Researcher: The target is an RNA polymerase sigma factor from Clostridium tetani, with this sequence: MMLNRNKNKDKSKHFNQLVSMIWPDVVKYIFSITKNETLTEDVLQNTLIIAYKNFSKLKDIDKFKSWVFTIARRESITLIKKYKREVTIKNNIIEIIPDENFSLPEQCILREELIML

The starting minibinder is: MSVDEKIEEIAKEFIEFVRKNADDPEAIVAFINDLVNDEEFKKAIKESKGYKEIGRRIFKEHVKGEDPELKKKVRDYVLWLLGYLAIMVAEN

Here is the predicted structure of the unmutated complex.
Amino acid sequence: MMLNRNKNKDKSKHFNQLVSMIWPDVVKYIFSITKNETLTEDVLQNTLIIAYKNFSKLKDIDKFKSWVFTIARRESITLIKKYKREVTIKNNIIEIIPDENFSLPEQCILREELIML
Amino acid sequence: MSVDEKIEEIAKEFIEFVRKNADDPEAIVAFINDLVNDEEFKKAIKESKGYKEIGRRIFKEHVKGEDPELKKKVRDYVLWLLGYLAIMVAEN
């Protein structure tokens, strides 16, 4: 008896193949933004969950890399803001919140021009 | 054997496989695909409340003192497996 689970296996296998092609770049990209190993783990997991859930909506498979990077950037920024707020509350020490390194504009500006889902 | 002990055993096997095959990404991806399609492993992950913590601990133990480049490669594949496991858990 054939169940519809074969379709889910095919989607998972196809998604995994595409992710494996960009994997080192995704991890580097997230880490370049978060600069934090634990935060990179959280961003990566969120990015993959969001990408997988919305994979069927991606119309142009050739844009898979840029699409995942867009999700990864959004998740990185979201979790950095959350992490900074939590660290500020717990430590109450200014040196853990470096002054506005958000003045590193060039790479962030270029990446904000990526097409979003 | 408990669910968490089973996960710990598999984590050790995975990390050792990655250490020894770091320059063969096709082999590592195949290993990951076999793991995530193993019904017994899938059940263990869904029942565990600490599989991420187990994975992080086993990683730290098995790459301690290793070359930084190898440690980085092993970390990257551990993150990949954990990410896919998170998809699997969320898919229900």
């Amino acid at each position: 008896m054939m169940l519809n689970r074969n379709k889910n296996k095919d989607k998972s296998k196809h998604f995994n193949q595409l992710v494996s092609m960009i994997w080192p770049d995704v991890v580097k990209y997230i880490f370049s933004i978060t600069k934090n190993e634990t935060l990179t783990e959280d961003v990566l997991q969120n990015t993959l969950i969001i990408a997988y859930k919305n994979f069927s909506k991606l119309k142009d498979i050739d844009k898979f890399k840029s699409w995942v990077f867009t999700i990864a950037r959004r998740e990185s920024i979201t979790l950095i803001k959350k992490y900074k707020r939590e660290v500020t509350i717990k430590n109450n020490i200014i040196e853990i919140i470096p002054d506005e390194n958000f003045s590193l504009p060039e790479q962030c500006i270029l990446r904000e021009e990526l097409i979003m889902l | 054997m408990s669910v968490d002990e089973k996960i710990e055993e598999i984590a050790k096997e995975f990390i050792e496989f990655v250490r020894k095959n770091a320059d063969d990404p096709e082999a590592i991806v195949a290993f990951i695909n076999d793991l995530v399609n193993d019904e017994e492993f899938k059940k263990a992950i869904k029942e565990s409340k600490g599989y991420k913590e187990i994975g992080r601990r086993i990683f730290k133990e098995h790459v301690k003192g290793e070359d930084p480049e190898l440690k980085k490669k092993v970390r990257d594949y551990v993150l990949w497996l954990l990410g896919y496991l998170a998809i699997m858990v969320a898919e229900n």

Modeller: Every structure and outcome here comes from computed predictions, with nothing measured in a lab.

Researcher: Would a variant with the binder's Arg75 to Lys and Ile87 to Phe be preferred over the starting design?

Modeller: No, the starting design is predicted to bind better, so it stays. There, both residues sit on helix 5: Arg75 forms a salt bridge with target Glu37, and Ile87 packs against target Leu48, Ile49 and Tyr52. The variant has no reliable pose. Lysine's shorter reach or phenylalanine's bulk could be responsible.

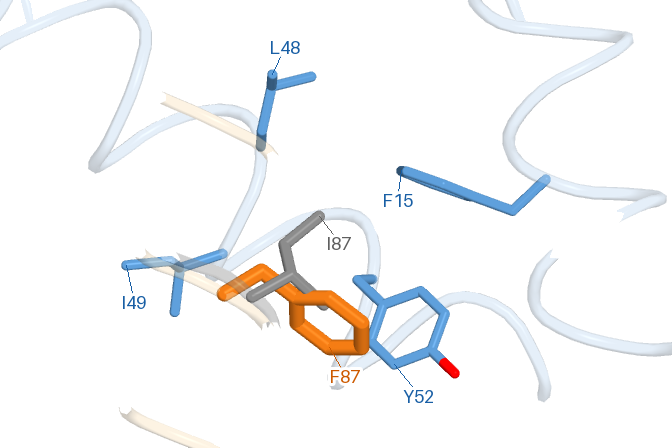
Ile87 to Phe near target Leu48, Ile49 and Tyr52, with the old side chain gray, the new one orange and target residues blue. In every panel, a dashed line is a polar contact in that particular model; the discussion ignores those that don't recur across predictions.

Researcher: With Asp76 to Tyr and Tyr84 to Gln, does the binder hold the target less or more avidly?

Modeller: More avidly, by prediction, making this the best design so far. Asp76 made a backbone hydrogen bond to target Trp23 and touched Val27; in a shifted pose, Tyr76 lies against target Trp23, Pro105 and Leu110. Gln84 hydrogen-bonds to target Asn16, whereas Tyr84 bonded to Ser12. An aromatic ring plausibly suits that nonpolar patch better than a charge, though either edit could supply the gain.

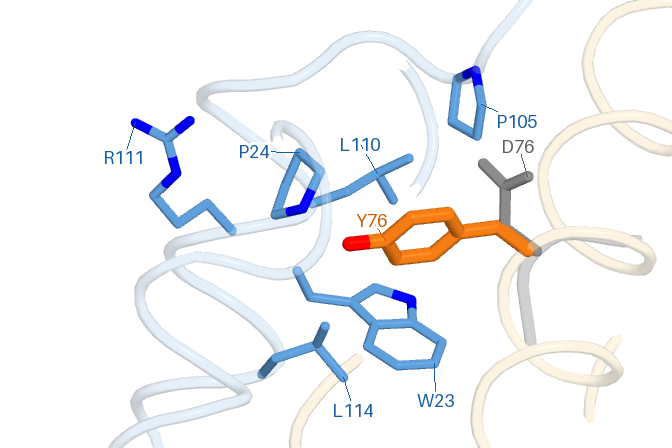
Asp76 to Tyr near target Trp23, Pro24, Pro105 and Leu110.

Researcher: Would you expect Arg56 to Tyr and Ala86 to Ser to help engagement?

Modeller: No, they are predicted to hinder it severely, leaving no dependable pose. Arg56, on helix 4, formed salt bridges with target Glu41 and Asp42, which neutral tyrosine cannot replace. Ala86 nestled against target Gln45 and Ile49, where serine would add polarity.

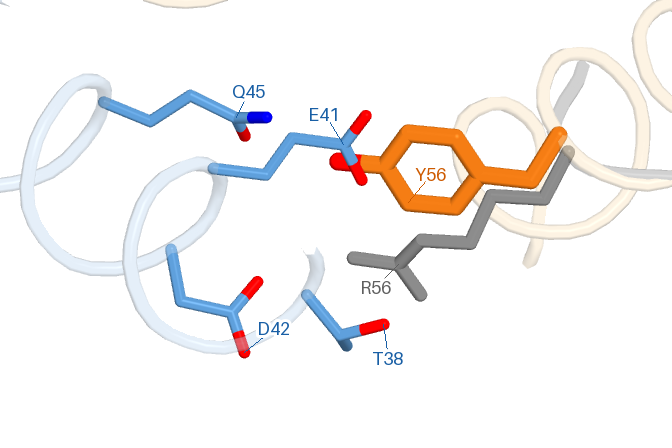
Arg56 to Tyr near target Glu41, Asp42 and Gln45.

Researcher: Do Lys52 to Leu and Ala86 to Val improve binding, or are they a liability?

Modeller: They are a predicted liability. Leu52, on helix 4, still touches target Gln45 but cannot make lysine's hydrogen bond to it. Val86 keeps alanine's partners, while binder Ala90 moves from target Ile49 to Tyr52. The lost bond or the added bulk may explain the decline.

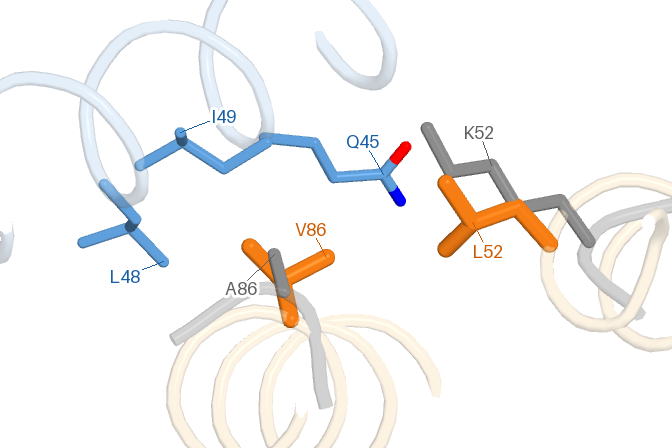
Ala86 to Val and Lys52 to Leu near target Gln45, Leu48 and Ile49.

Researcher: Are Trp80 to Phe and Leu85 to Phe likely to hurt the interaction?

Modeller: No, they are predicted to help greatly, and both carry into the best design so far. Like tryptophan, Phe80 packs against target Val19, Ser20 and Trp23, but it trades Leu114 and Leu117 for Asn16 and Leu48. The pose shifts, bringing binder Val29 and Asn33, on helix 2, against target Asn16. The smaller ring may let the binder seat better. Position 85 has no lasting target contact either way, but could contribute indirectly.

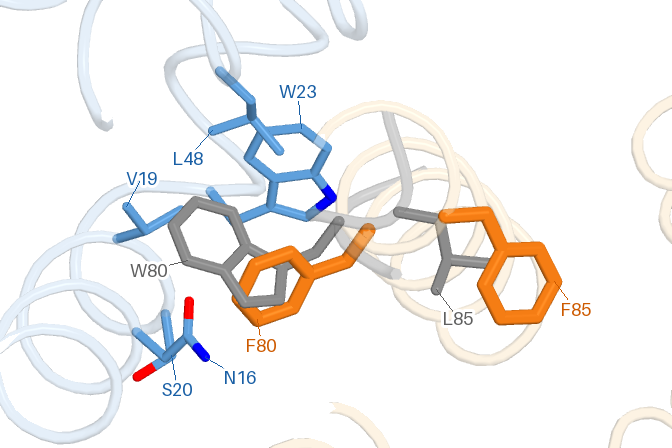
Trp80 to Phe and Leu85 to Phe, with target Asn16, Val19, Ser20, Trp23 and Leu48.

Researcher: Would Lys52 to Arg with Leu79 to Lys be preferred over the best design so far?

Modeller: No, predicted binding is far weaker, with no trustworthy pose. Leu79, on helix 5, sat against target Val27, Glu41 and Leu44. Burying lysine's charge in that largely nonpolar site is probably costly, even with a glutamate nearby. Arginine at 52 retains the charge but might disturb the bond to target Gln45.

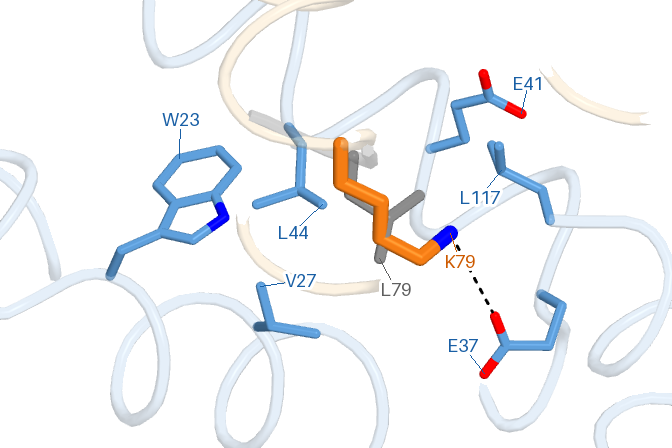
Leu79 to Lys near target Trp23, Val27, Glu41 and Leu44.

Researcher: Does Val29 to Thr with Ala86 to Ile bind less or more avidly?

Modeller: Much less avidly, in the prediction. Val29 rested on target Asn16, while Thr29 only grazes target Glu113 in a shifted pose. Ile86 still meets target Gln45 and Ile49, but binder Ile87 loses target Leu48 and binder Tyr76 loses target Pro24. The larger residue at 86 may pry the helix away, though threonine could share the blame.

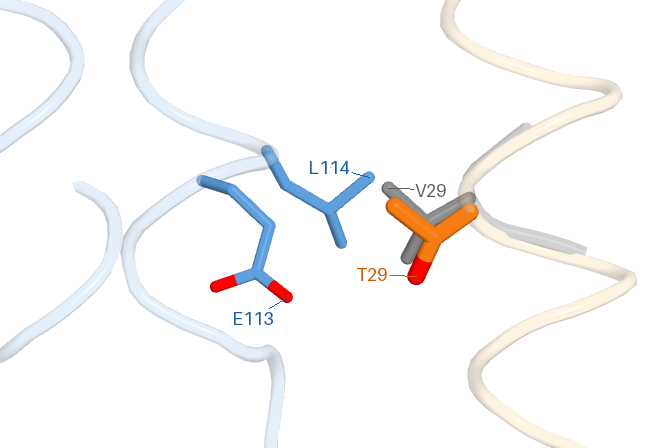
Val29 to Thr with target Glu113 and Leu114.

Researcher: Should Phe80 to Gly and Gly83 to Leu help the binder engage?

Modeller: No, they should hinder it badly, according to the model. Gly80 gives up all the ring's packing. Leu83, a helical turn along, reaches target Val19, Trp23 and Leu48, where glycine hardly made contact. However, the pose moves and binder Val29 and Asn33 lose their hold. Leucine apparently cannot stand in for the ring from there.

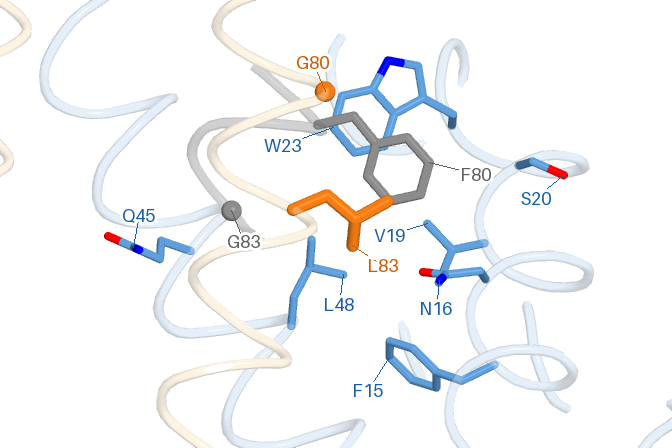
Phe80 to Gly and Gly83 to Leu near target Asn16, Val19, Trp23 and Leu48.

Researcher: Are Asn33 to Thr and Val36 to Ile an improvement or a liability?

Modeller: A large predicted liability. Thr33 keeps the packing against target Lys13 but loses the hydrogen bond to target Asn16. Ile36, like valine, only brushes target Ser12 and Asn16. The missing bond is the visible change, suggesting that asparagine's amide matters.

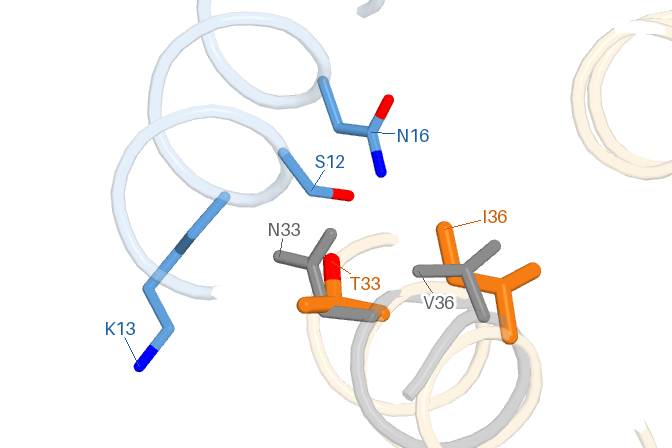
Asn33 to Thr and Val36 to Ile near target Ser12, Lys13 and Asn16.

Researcher: Is Asn33 to Gln with Ile87 to Met likely to hurt?

Modeller: Yes, it is predicted to hurt a great deal. Gln33 also touches target Lys13 without bonding to Asn16, so the amide probably needs asparagine's length too. Met87 keeps isoleucine's partners, target Leu48, Ile49 and Tyr52, though its flexible chain may fit less snugly. Binder Asn37 loses target Lys9, and binder Ala90 loses target Ile49.

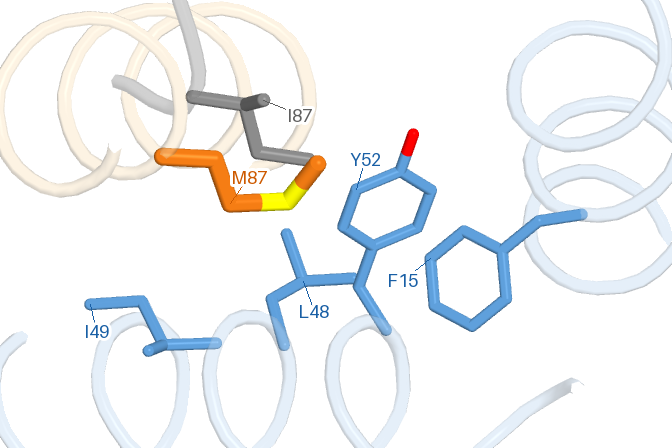
Ile87 to Met near target Phe15, Leu48, Ile49 and Tyr52.

Researcher: Would Glu39 to Arg with Leu82 to Phe engage better than the best design so far?

Modeller: No, it is predicted to engage far worse. Arg39, on helix 3, loses glutamate's faint contact with target Arg5, and Phe82 skims target Glu41 and Gln45 as leucine did. Those marginal contacts explain little. The effect may be indirect, since the pose shifts and binder Arg75 loses its salt bridge to target Glu37.

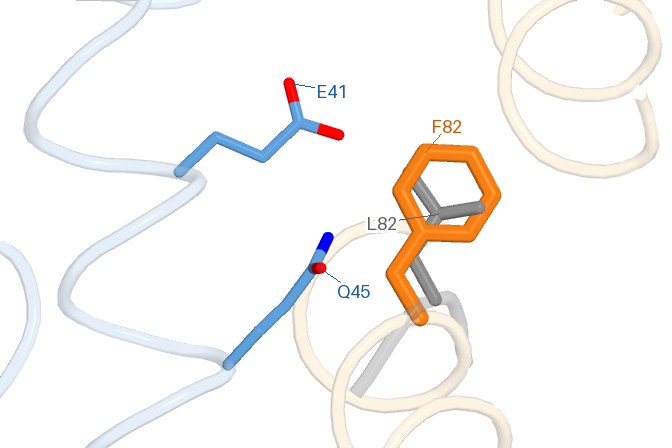
Leu82 to Phe near target Glu41 and Gln45.

Researcher: Do Leu79 to Trp and Phe80 to Leu give less or more avid binding?

Modeller: Predicted binding is far less avid. Trp79 keeps leucine's partners and adds target Glu37 and Thr40, but Leu80 retains only target Trp23 from the ring's broad patch. The pose moves too. Extra bulk at 79 does not seem to compensate for thinner packing at 80, and may itself displace the helix.

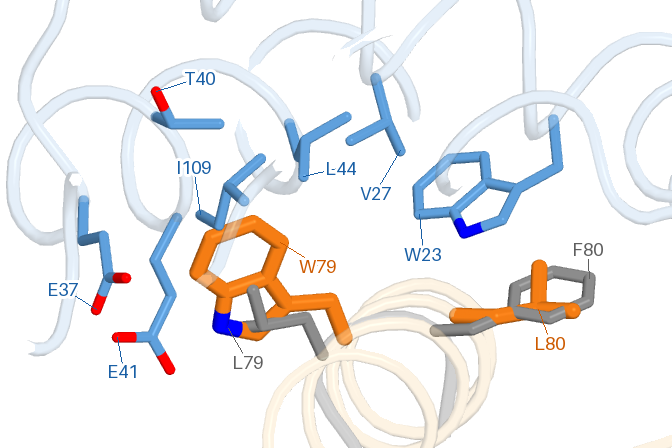
Leu79 to Trp and Phe80 to Leu near target Trp23, Val27, Glu37, Glu41 and Leu44.

Researcher: Would you expect Arg56 to His and Ala86 to Met to help?

Modeller: No, I expect a large setback. Histidine, shorter and mostly uncharged, loses arginine's salt bridge and packing with target Glu41. Met86 keeps target Ile49 but not Gln45, and binder Lys52 also loses its bond to that glutamine. Binder Arg75 picks up target Glu41, apparently without making up the loss.

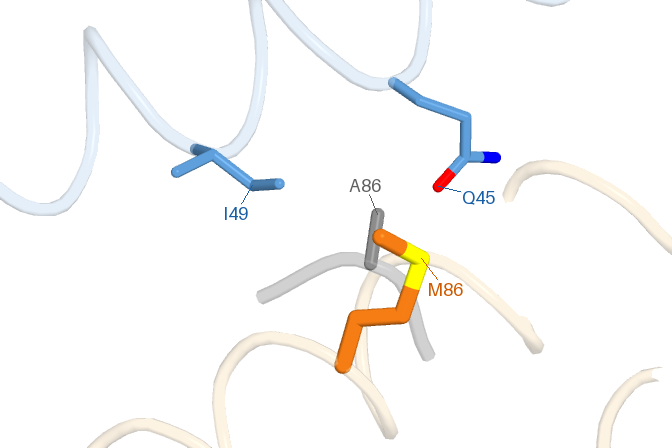
Ala86 to Met near target Gln45 and Ile49.

Researcher: Do Ile32 to His and Ala90 to Asp improve binding, or count against it?

Modeller: They count heavily against it in the prediction, which settles on no convincing pose. Ala90, near the end of helix 5, lay against target Ile49, a poor neighbour for a carboxylate. Ile32 scarcely reached target Asn16, so histidine might instead upset the binder's own packing.

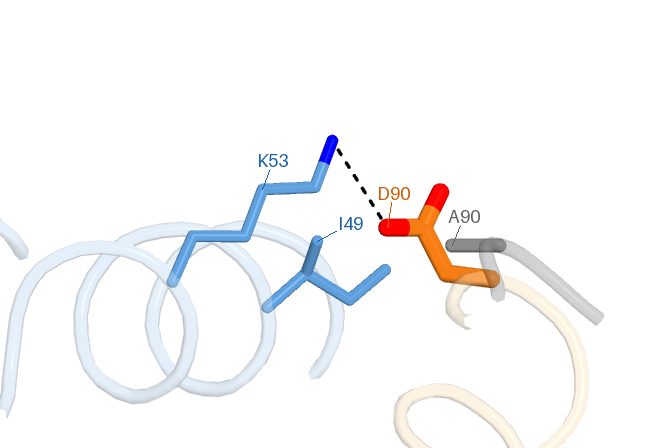
Ala90 to Asp near target Ile49 and Lys53.

Researcher: Are Glu39 to Ala and Lys52 to Gln likely to hurt?

Modeller: Yes, they are predicted to weaken the interaction. Gln52 preserves the hydrogen bond to target Gln45, and Ala39 loses only a glancing contact with target Arg5. The contacts offer no clear cause, although lysine's positive charge may be useful near target Asp42.

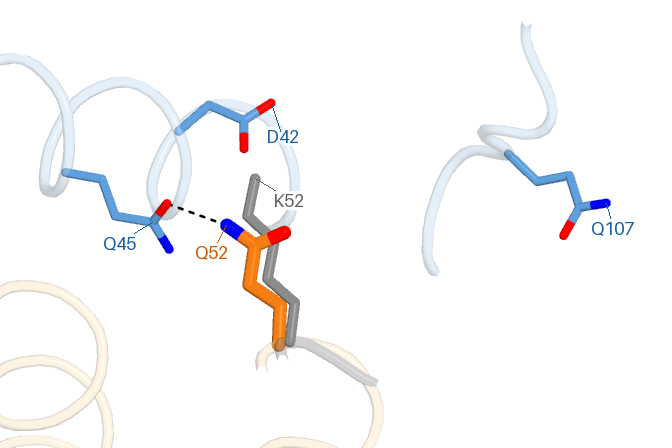
Lys52 to Gln near target Asp42 and Gln45.

Researcher: Would Ile32 to Phe with Ala86 to Ser be preferred?

Modeller: No, the best design so far is predicted to bind much better. Ser86 keeps alanine's packing and adds a hydrogen bond to target Gln45, so an extra bond is no guarantee. Phe32 loses its slight contact with target Asn16, and binder Val29 leaves that residue too. The ring may disturb helix 2, but the two effects cannot be separated.

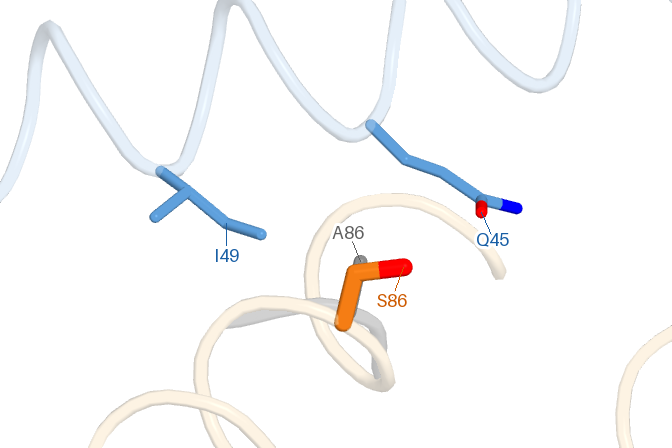
Ala86 to Ser near target Gln45 and Ile49.

Researcher: With Arg19 to Lys and Tyr77 to Asp, is binding less or more avid?

Modeller: More avid, by prediction, so this becomes the best design so far. Neither position 19, on helix 1, nor 77, on helix 5, steadily touches the target before or after. Binder Arg75 gains a salt bridge to target Glu41, while binder Phe80 loses target Ser20. The benefit looks indirect, and the contacts do not reveal how it arises.

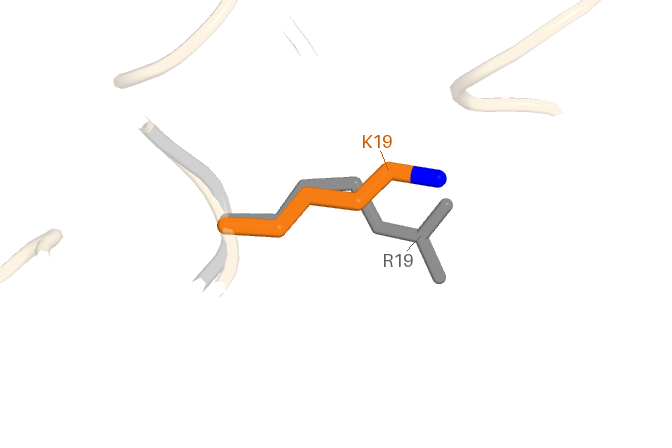
Arg19 to Lys, with no target residue close enough to be drawn.

Researcher: Would Ile58 to Val and Lys60 to Glu help engagement?

Modeller: No, predicted engagement is about the same, and the edits are not kept. Both positions lie on helix 4 without sustained target contact, old or new, which may be why a smaller side chain and a reversed charge are tolerated.

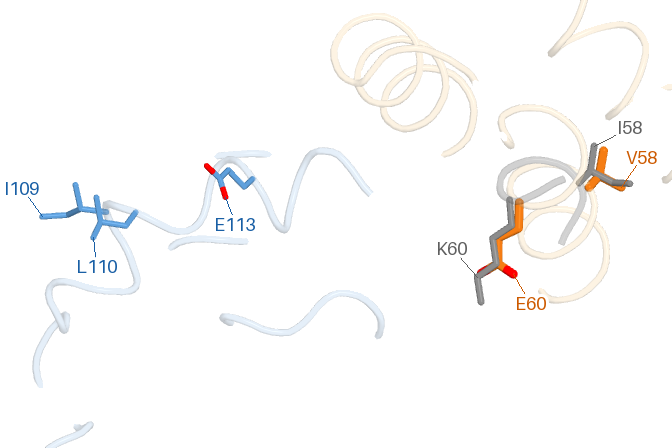
Lys60 to Glu and Ile58 to Val, with target Ile109, Leu110 and Glu113.

Researcher: Which design is best overall?

Modeller: The one combining Arg19 to Lys, Asp76 to Tyr, Tyr77 to Asp, Trp80 to Phe, Tyr84 to Gln and Leu85 to Phe. It is predicted to bind far better than the start, with a confidently modelled interface. Its sequence is: MSVDEKIEEIAKEFIEFVKKNADDPEAIVAFINDLVNDEEFKKAIKESKGYKEIGRRIFKEHVKGEDPELKKKVRYDVLFLLGQFAIMVAEN

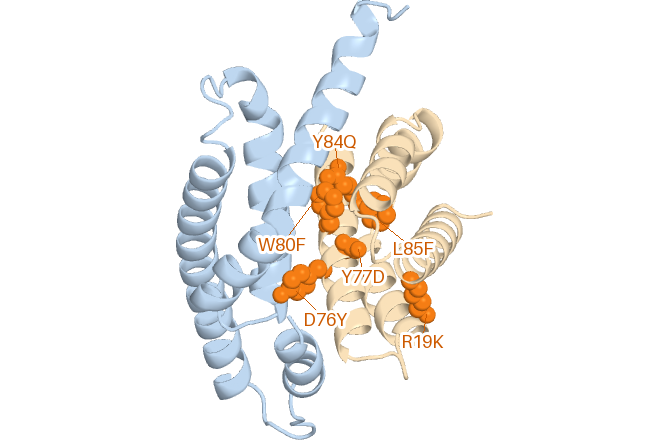
The whole final complex, with the target pale blue, the binder pale orange and side chains that differ from the start as orange spheres.

Researcher: What does this target want from a binder?

Modeller: The predictions favor a fitted, mostly nonpolar face on helix 5. Binder Tyr76 covers target Pro24, Val27 and Lys28, Leu79 meets target Val27 and Leu44, Phe80 meets target Val19 and Trp23, and Ile87 meets target Leu48, Ile49 and Tyr52. Small alanines at 86 and 90 suit target Ile49.

Around that face, they favor long, positive side chains toward the target's acidic patch: binder Arg75 for Glu37 and Glu41, Arg56 for Glu41, and Lys52 for Asp42, with a hydrogen bond to Gln45. Target Asn16 takes hydrogen bonds from the amides of binder Asn33 and Gln84, with Val29 packed alongside.

Because edits came in pairs, each preference is an inference. Still, the predictions argue against putting charges at 79 or 90, enlarging 86, shrinking the ring at 80 to leucine or glycine, replacing Asn33, or removing the positive charges at 52 and 56.